This site asks a binder to cover a nonpolar patch of helix surface while accommodating the charged side chains around it. Phenylalanine, isoleucine, leucine and valine lie close to arginine, lysine, glutamate and aspartate, and any polar group that loses its water on binding needs a new partner. The target is a ribbon-helix-helix domain-containing protein from an unclassified Tardiphaga, possibly a single domain of it, and the binder is a nanobody. All structures and outcomes here come from computational prediction, and none has been measured experimentally.

Target sequence: MEKHAVKKRSVVVSGRRTSVSLEDRFWDSLRTIAEAEGKTIGVFVSEIHARGDAVNLSSAIRISILDYVQQKGFDQWRNAMRSPAAVAGAPN

Starting nanobody: DVQLQESGGGLVQAGGSLRLSCAASGSLFSFLLVGWWRQAPGKEREFVARILLGIFEDLADSVKGRFTISIDSAENTLALQMNRLKPEDTAVYYCFAFRRNEYWGQGTQVTVSS

Folding the sequences together gives this model.
Amino acid sequence: MEKHAVKKRSVVVSGRRTSVSLEDRFWDSLRTIAEAEGKTIGVFVSEIHARGDAVNLSSAIRISILDYVQQKGFDQWRNAMRSPAAVAGAPN
Amino acid sequence: DVQLQESGGGLVQAGGSLRLSCAASGSLFSFLLVGWWRQAPGKEREFVARILLGIFEDLADSVKGRFTISIDSAENTLALQMNRLKPEDTAVYYCFAFRRNEYWGQGTQVTVSS
Repeated sequence: MEKHAVKKRSVVVSGRRTSVSLEDRFWDSLRTIAEAEGKTIGVFVSEIHARGDAVNLSSAIRISILDYVQQKGFDQWRNAMRSPAAVAGAPN
Repeated sequence: DVQLQESGGGLVQAGGSLRLSCAASGSLFSFLLVGWWRQAPGKEREFVARILLGIFEDLADSVKGRFTISIDSAENTLALQMNRLKPEDTAVYYCFAFRRNEYWGQGTQVTVSS
């Protein structure tokens, strides 16, 4: 059995049931991000959908997950660059 | 609460290799982002390598071709294989992970002599 197989998932987007096709890793990441943001999966997917591209919803979800994680990495880099550790001589 | 523990640092001559490991108290695959940062004395902390979503590996330009990053599922450790080490790689290397909060290890010293 392929560990990265795409699976169909049912979600409710703005009150309408729809289907998205996601690998387990992306589905699990979507759940994790939604929980971190204090949202249900349905609400989070609805926000992604409302950003309004004519793109396939599954693709939009994958891109949004990647963007979210990359932005968190950039925030960590930006915060490290602004650290007062150089003045105090201690690591952060 | 998540705990990260680095190991594998030490003193090595230029051109040598070291392998750093980071043990996590929870599954490394539960994180959205795991990776390594380093800080040399008197310098700002800088990015070294990361794995996004347990899938996408990203390395700083200064270490591409020399370092590799991986997750050992069996041991639940994040590894950094460092080859062709240069004196410029001398730093304290920190493991980090992100899920909801950011978690940092205590760091492990890597010293590369000329």

Residues are numbered sequentially along each chain, without an antibody numbering scheme. Every swap is made in the binder, and each step is compared with the template, the best design up to that point. In the starting model, CDR1 and CDR2 lie against target R25, F26, S29, T32, I33, I65, Y68 and V69. CDR3 reaches target A36, K72 and Q76, and the framework meets target W77 and M81.

Step 1 is L33V, at a CDR1 leucine that rests on target V69. Predicted affinity rises sharply, and the variant becomes the template. The valine still touches V69, but the binder settles into a different pose. Binder F31 gains a backbone hydrogen bond to target R25, and framework residues W37 and F47 meet target G73 and F74, respectively. Binder F29 stops packing on R25, and W37 leaves target W77. The shorter side chain probably lets the surrounding surface seat better.

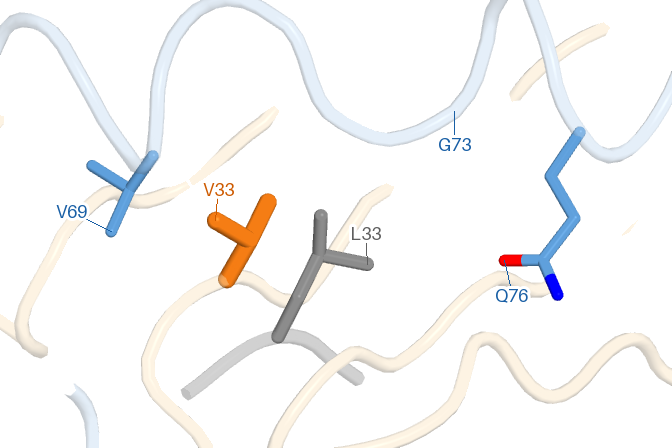
L33V with target V69, G73 and Q76, showing the old side chain in gray, the new one in orange and target residues in blue. Here and below, any dashes link polar atoms that lie close in one sampled model; some don't hold up in repeat predictions, and the text doesn't count them.

Step 2 combines F29Y/F31W/R50K/G54R. In CDR1, F29 and F31 make backbone hydrogen bonds to target R25. In CDR2, R50 lies against target Q70 and hydrogen-bonds to its backbone, while G54 grazes R25. The variant scores far below the template, and no reliable pose emerges. Lysine may fail to reproduce the reach and bonding geometry of arginine, and R54 would put positive charge near R25, but the four effects cannot be separated.

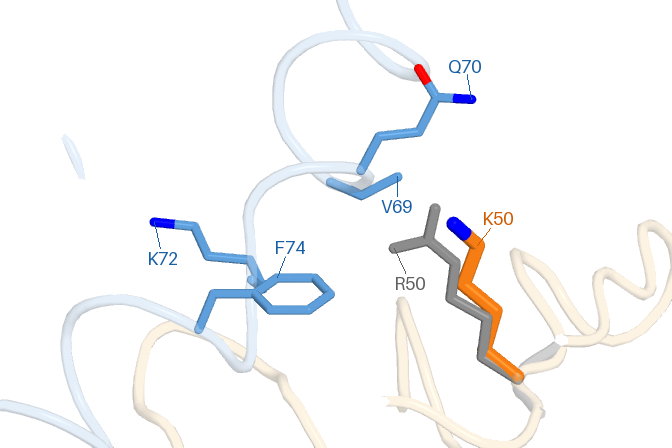
R50K, with the variant overlaid on the template's pose, beside target V69, Q70, K72 and F74.

Step 3 introduces S30R/V33E/F56Y/R99K. Binder V33 contacts target V69, F56 in CDR2 contacts target F26, R99 in CDR3 brushes target T32, and S30 has no consistent partner. Predicted affinity decreases greatly, and the model cannot place the binder with confidence. V33E is a plausible cause, since pressing a carboxylate against valine removes its water without supplying a hydrogen bond.

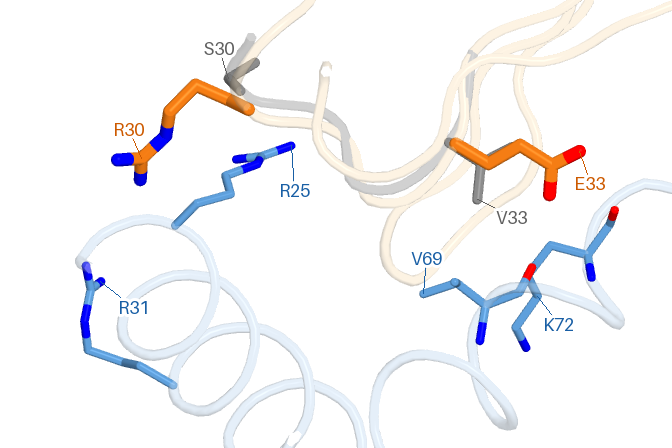
V33E and S30R, superposed on the template's pose, with target R25, R31, V69 and K72.

Step 4, V33L/I55L, restores leucine at the position facing target V69 and replaces the CDR2 isoleucine that leans on target R25. The pair is far inferior by the score and yields no dependable pose. Undoing the swap from step 1 is the likelier explanation, although this step alone does not clear I55L.

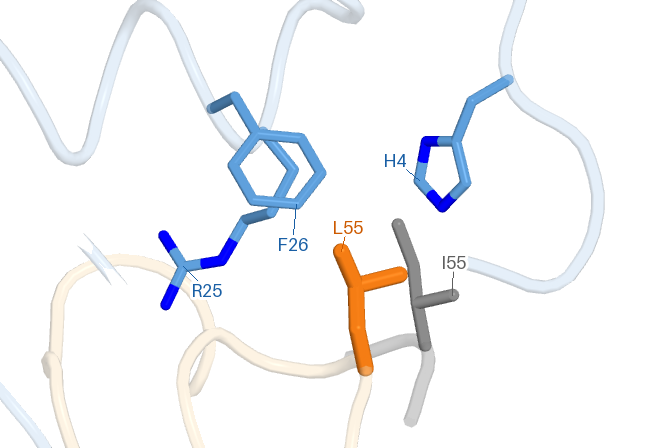
I55L with target H4, R25 and F26.

Step 5 tests I55L/F96Y, with valine still at 33. Binder I55 touches target R25, and F96 in CDR3 covers target K72 and G73. Predicted affinity increases, and both swaps enter the template. The pose shifts, and binder W104 loses contact with target W77. L55 now reaches target F26 as well as R25, while Y96 keeps the ring contacts and adds a hydrogen bond to the G73 backbone. Either change could account for the gain. Leucine is evidently acceptable at 55 in this setting, which strengthens the case against V33L in step 4.

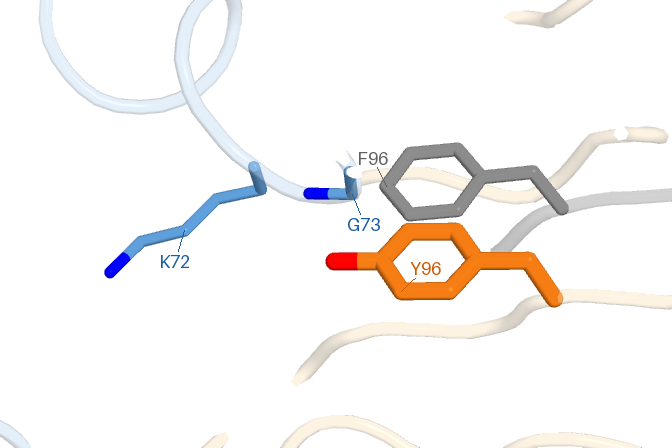
F96Y beside target K72 and G73.

Step 6 is the single swap L52V, at a CDR2 leucine that packs against target V69. Predicted affinity falls steeply, leaving no trustworthy pose. The same chemical change helped at position 33, which faces the same target residue. Position 52 probably needs leucine's length to reach the helix, so the useful size of a side chain depends on the gap it has to fill.

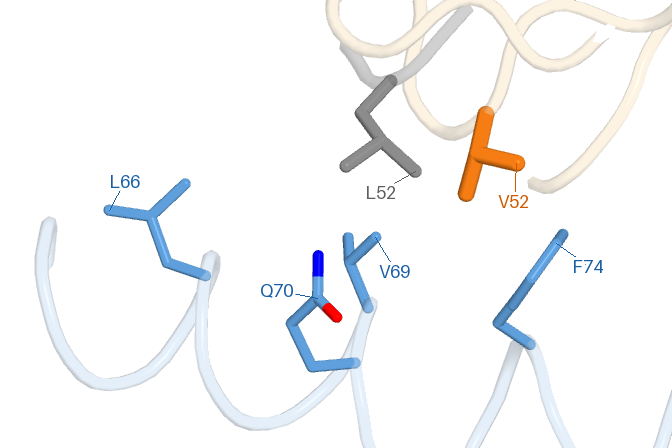
L52V with target L66, V69, Q70 and F74.

Step 7, Y96N, replaces the tyrosine that covers target K72 and G73 and bonds to the G73 backbone. This design scores far below the template. The asparagine only skims target Q76, and the binder moves. Binder W37 returns from target G73 to W77, F47 leaves target F74, and R50 loses its hydrogen bond to target Q70. A small amide cannot supply the flat surface of a ring, which appears to hold this side of the interface in position.

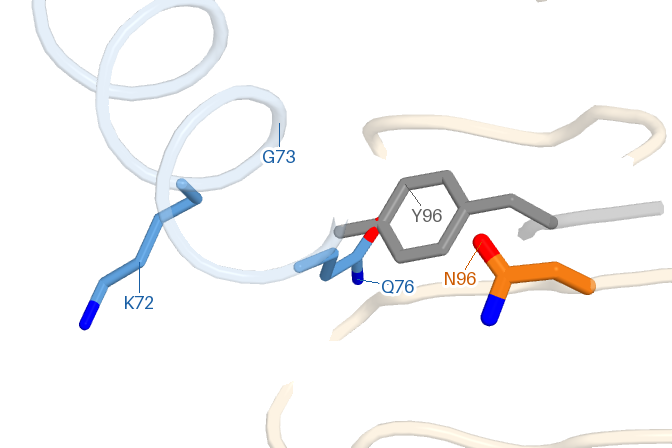
Y96N with target K72, G73 and Q76.

Step 8 pairs R50H/Y103M. Binder R50 contacts target Q70 and bonds to its backbone, whereas Y103 in CDR3 has no persistent target contact. A large decrease in predicted affinity follows, and the placement becomes uncertain. Histidine may be too short to reach the Q70 backbone, although an indirect effect of Y103M on the loop remains possible.

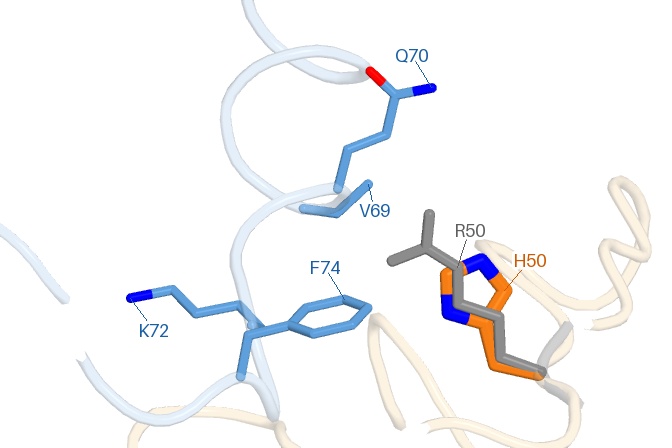
R50H, overlaid on the template's pose, with target V69, Q70, K72 and F74.

Step 9 makes the swaps R50F/L52E/L55N/Y103R. The three CDR2 residues engage the target at Q70 (R50), at V69 (L52), and at R25 and F26 (L55), while Y103 makes no lasting contact. By the score, the variant is much inferior, and the model finds no convincing complex. The swaps remove a hydrogen-bond donor from a polar contact and put polar groups at two largely nonpolar ones. Any of these mismatches might be enough.

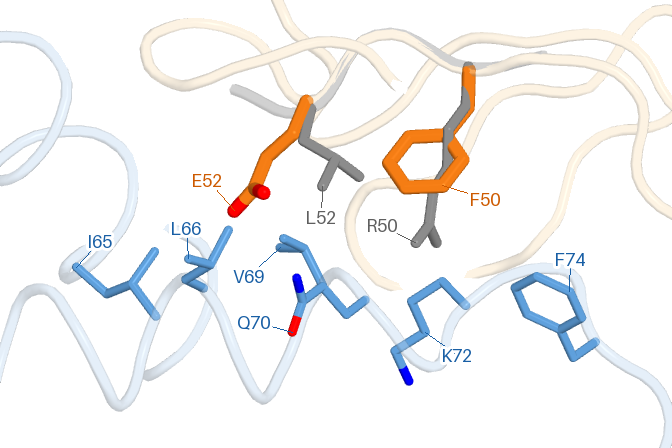
R50F and L52E, superposed on the template's pose, with target I65, L66, V69, Q70, K72 and F74.

Step 10, L32V/L53F, alters two leucines in the middle of the interface. In CDR1, L32 fits against target S29, T32, I33 and V69. In CDR2, L53 touches target F26, I65 and V69 and makes a backbone hydrogen bond to R25. Predicted affinity falls a long way, with no well-defined pose. Valine could leave a cavity and phenylalanine could crowd its neighbors, so keeping nonpolar character may not suffice in these enclosed positions.

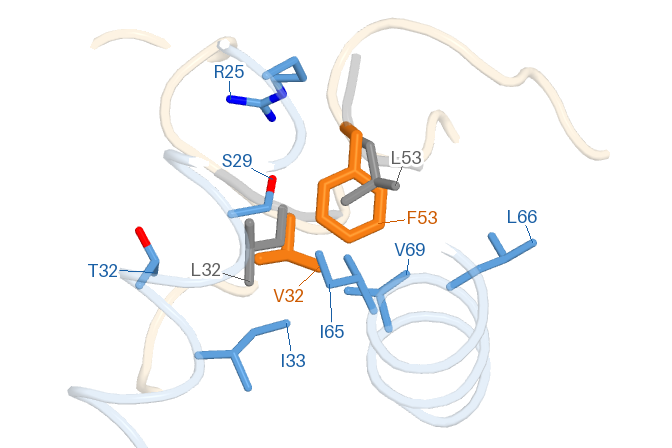
L53F and L32V, overlaid on the template's pose, with target R25, S29, T32, I33, I65, L66 and V69.

Step 11 is F29L, at a CDR1 residue whose contact is a backbone hydrogen bond to target R25. Predicted affinity is essentially unchanged, and the template keeps F29. The leucine variant makes the same bond, consistent with an interaction that does not need the aromatic side chain.

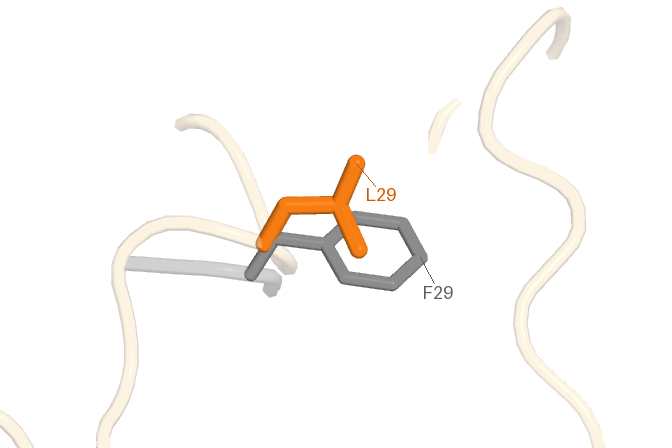
F29L, with no target residue near enough to be drawn.

Step 12 combines F29R/G54D/Y96F/R100L. Binder F29 has its backbone bond to target R25, and G54 lies at the edge of that arginine. Y96 covers target K72 and G73 and bonds to the G73 backbone, and R100 in CDR3 forms a salt bridge with target E35. The variant scores above the template, and all four swaps are carried forward.

R29 keeps the backbone bond, D54 makes only marginal contact with R25, and F96 retains the packing without the tyrosine's hydrogen bond. L100 gives up the salt bridge and lies against target E35 and A36. Binder E102 also comes near the like-charged target D75. Nonpolar contact at 100 may be worth more than an exposed ion pair, and D54 may feel some attraction to R25, but no swap can be credited individually. Neither the hydroxyl at 96 nor the salt bridge is essential in this combination.

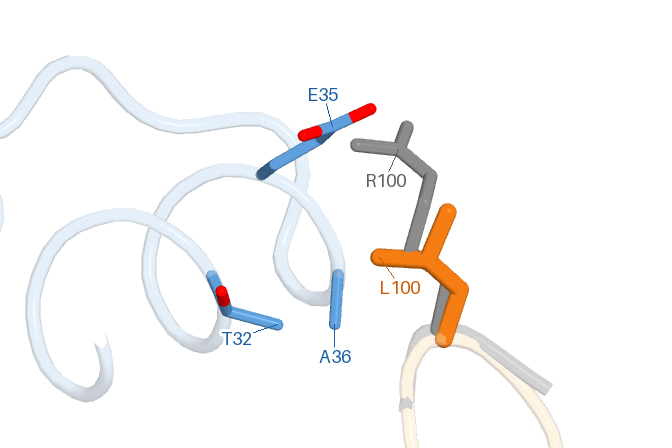
R100L with target T32, E35 and A36.

Step 13 is R29S/F96G. Binder R29 bonds through the backbone to target R25, and F96 lies over target K72 and G73. Predicted affinity decreases markedly. S29 in the binder preserves the backbone bond, but G96 has no stable contact and the pose changes. Binder W37 and E102 both lose hydrogen bonds to the G73 backbone, and W37 no longer packs there. Given step 7, removal of the ring is the likely cause.

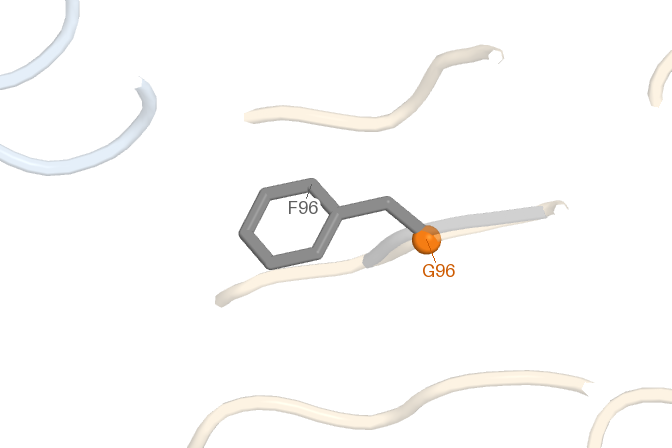
F96G, with the earlier binder overlaid on the new pose and no target residue near enough to be drawn.

Step 14 introduces L52W/L53M/F96H/E102Y. Binder L52 contacts target V69, and L53 contacts target F26, I65 and V69 while bonding to R25 through the backbone. F96 covers target K72 and G73, and E102 bonds to the G73 backbone near target D75. The design is greatly inferior by the score, and its binding mode is unresolved. Tryptophan may overfill position 52, and histidine offers a smaller, more polar ring at 96. Any benefit from removing the charge near D75 is hidden by the other changes.

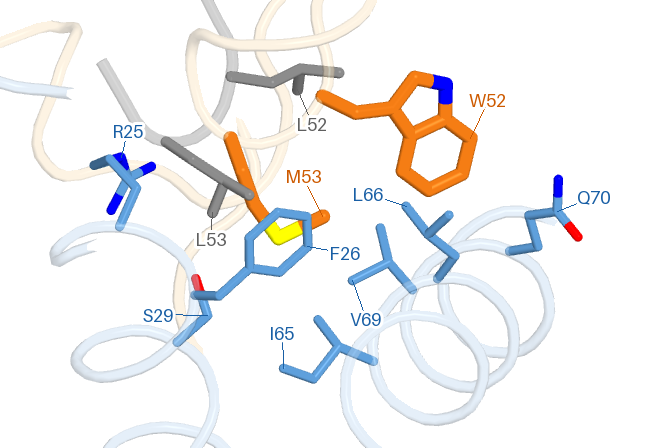
L53M and L52W with target R25, F26, S29, I65, L66, V69 and Q70.

Step 15 tests F31I/L32I/L52F/F56L. Binder F31 makes a backbone bond to target R25, L32 meets target S29, T32, I33 and V69, L52 also meets V69, and F56 rests on target F26 and L66. The variant scores far below the template and has no credible pose. All four replacements are nonpolar, which suggests a problem of shape, though it cannot be traced to one position.

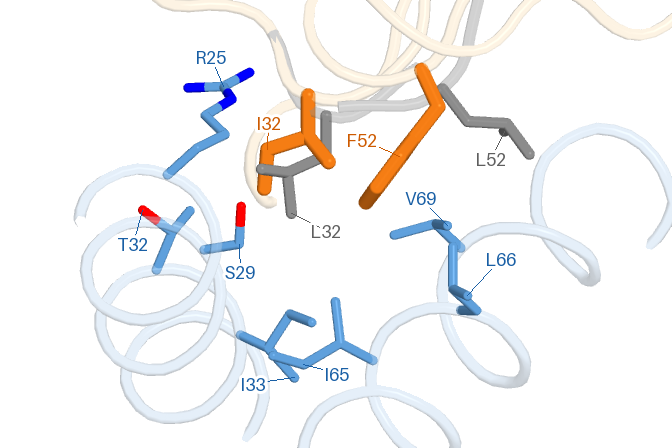
L32I and L52F, superposed on the template's pose, with target R25, S29, T32, I33, I65, L66 and V69.

Step 16 is L53P/R99K. Binder L53 packs against target F26, I65 and V69 and has its backbone bond to R25, while R99 lightly touches target T32 and A36. Predicted affinity falls heavily, and the binder cannot be positioned reliably. Proline shortens the side chain, constrains the loop and lacks a backbone NH, making it the stronger suspect. R99K is never tested alone, however.

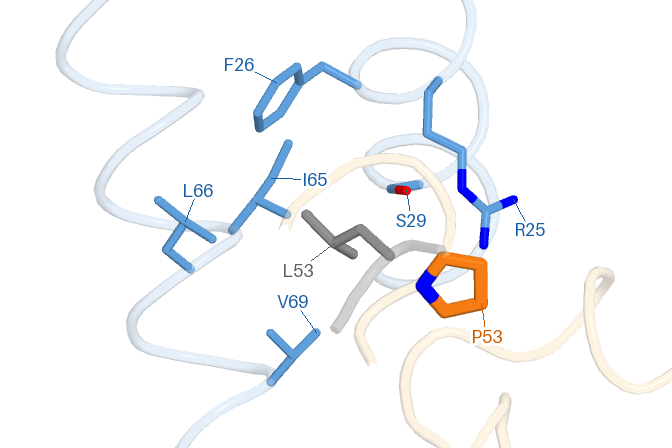
L53P, overlaid on the template's pose, with target R25, F26, S29, I65, L66 and V69.

The best design is the template from step 12. It differs from the start by F29R/L33V/G54D/I55L/R100L, with position 96 back at phenylalanine. It scores far above the starting nanobody, and its interface is predicted with confidence.

Final sequence: DVQLQESGGGLVQAGGSLRLSCAASGSLRSFLVVGWWRQAPGKEREFVARILLDLFEDLADSVKGRFTISIDSAENTLALQMNRLKPEDTAVYYCFAFRLNEYWGQGTQVTVSS

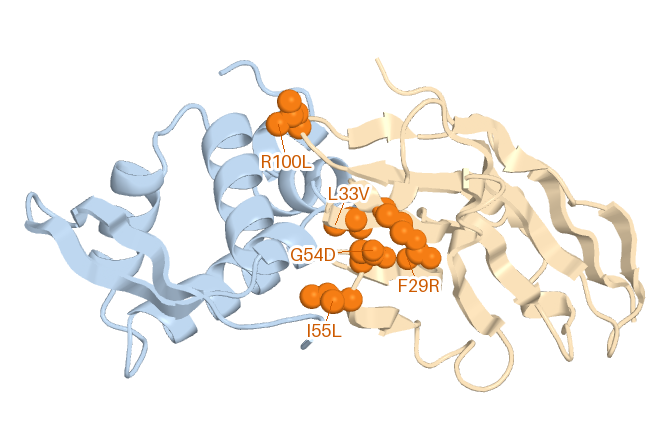
The final complex, with the target in pale blue, the binder in pale orange and side chains that differ from the start as orange spheres.

The predictions favor a closely fitted aliphatic cluster around target V69, formed by valine at binder position 33 and leucines at 32, 52 and 53. Single swaps support the choices at 33 and 52, while the evidence at 32 and 53 comes from combinations. Binder L55 and F56 extend this surface over target F26. A second anchor is phenylalanine or tyrosine at 96 over target K72 and G73, accompanied by binder W37 and F47 at target G73 and F74, and by F98 at target Y68 and K72.

The favored polar contacts largely involve backbone atoms. Binder positions 29, 31 and 53 bond to target R25, binder R50 bonds to the Q70 backbone, and binder W37 and E102 bond to the G73 backbone. Position 29 accepts quite different side chains, and the best design carries leucine at 100 beside target E35 and A36. The predictions argue most directly against lengthening 33 to leucine, shortening 52 to valine and removing the ring at 96. With less certainty, they also disfavor replacing R50, putting proline at 53, and introducing charge or aromatic bulk into the cluster around V69.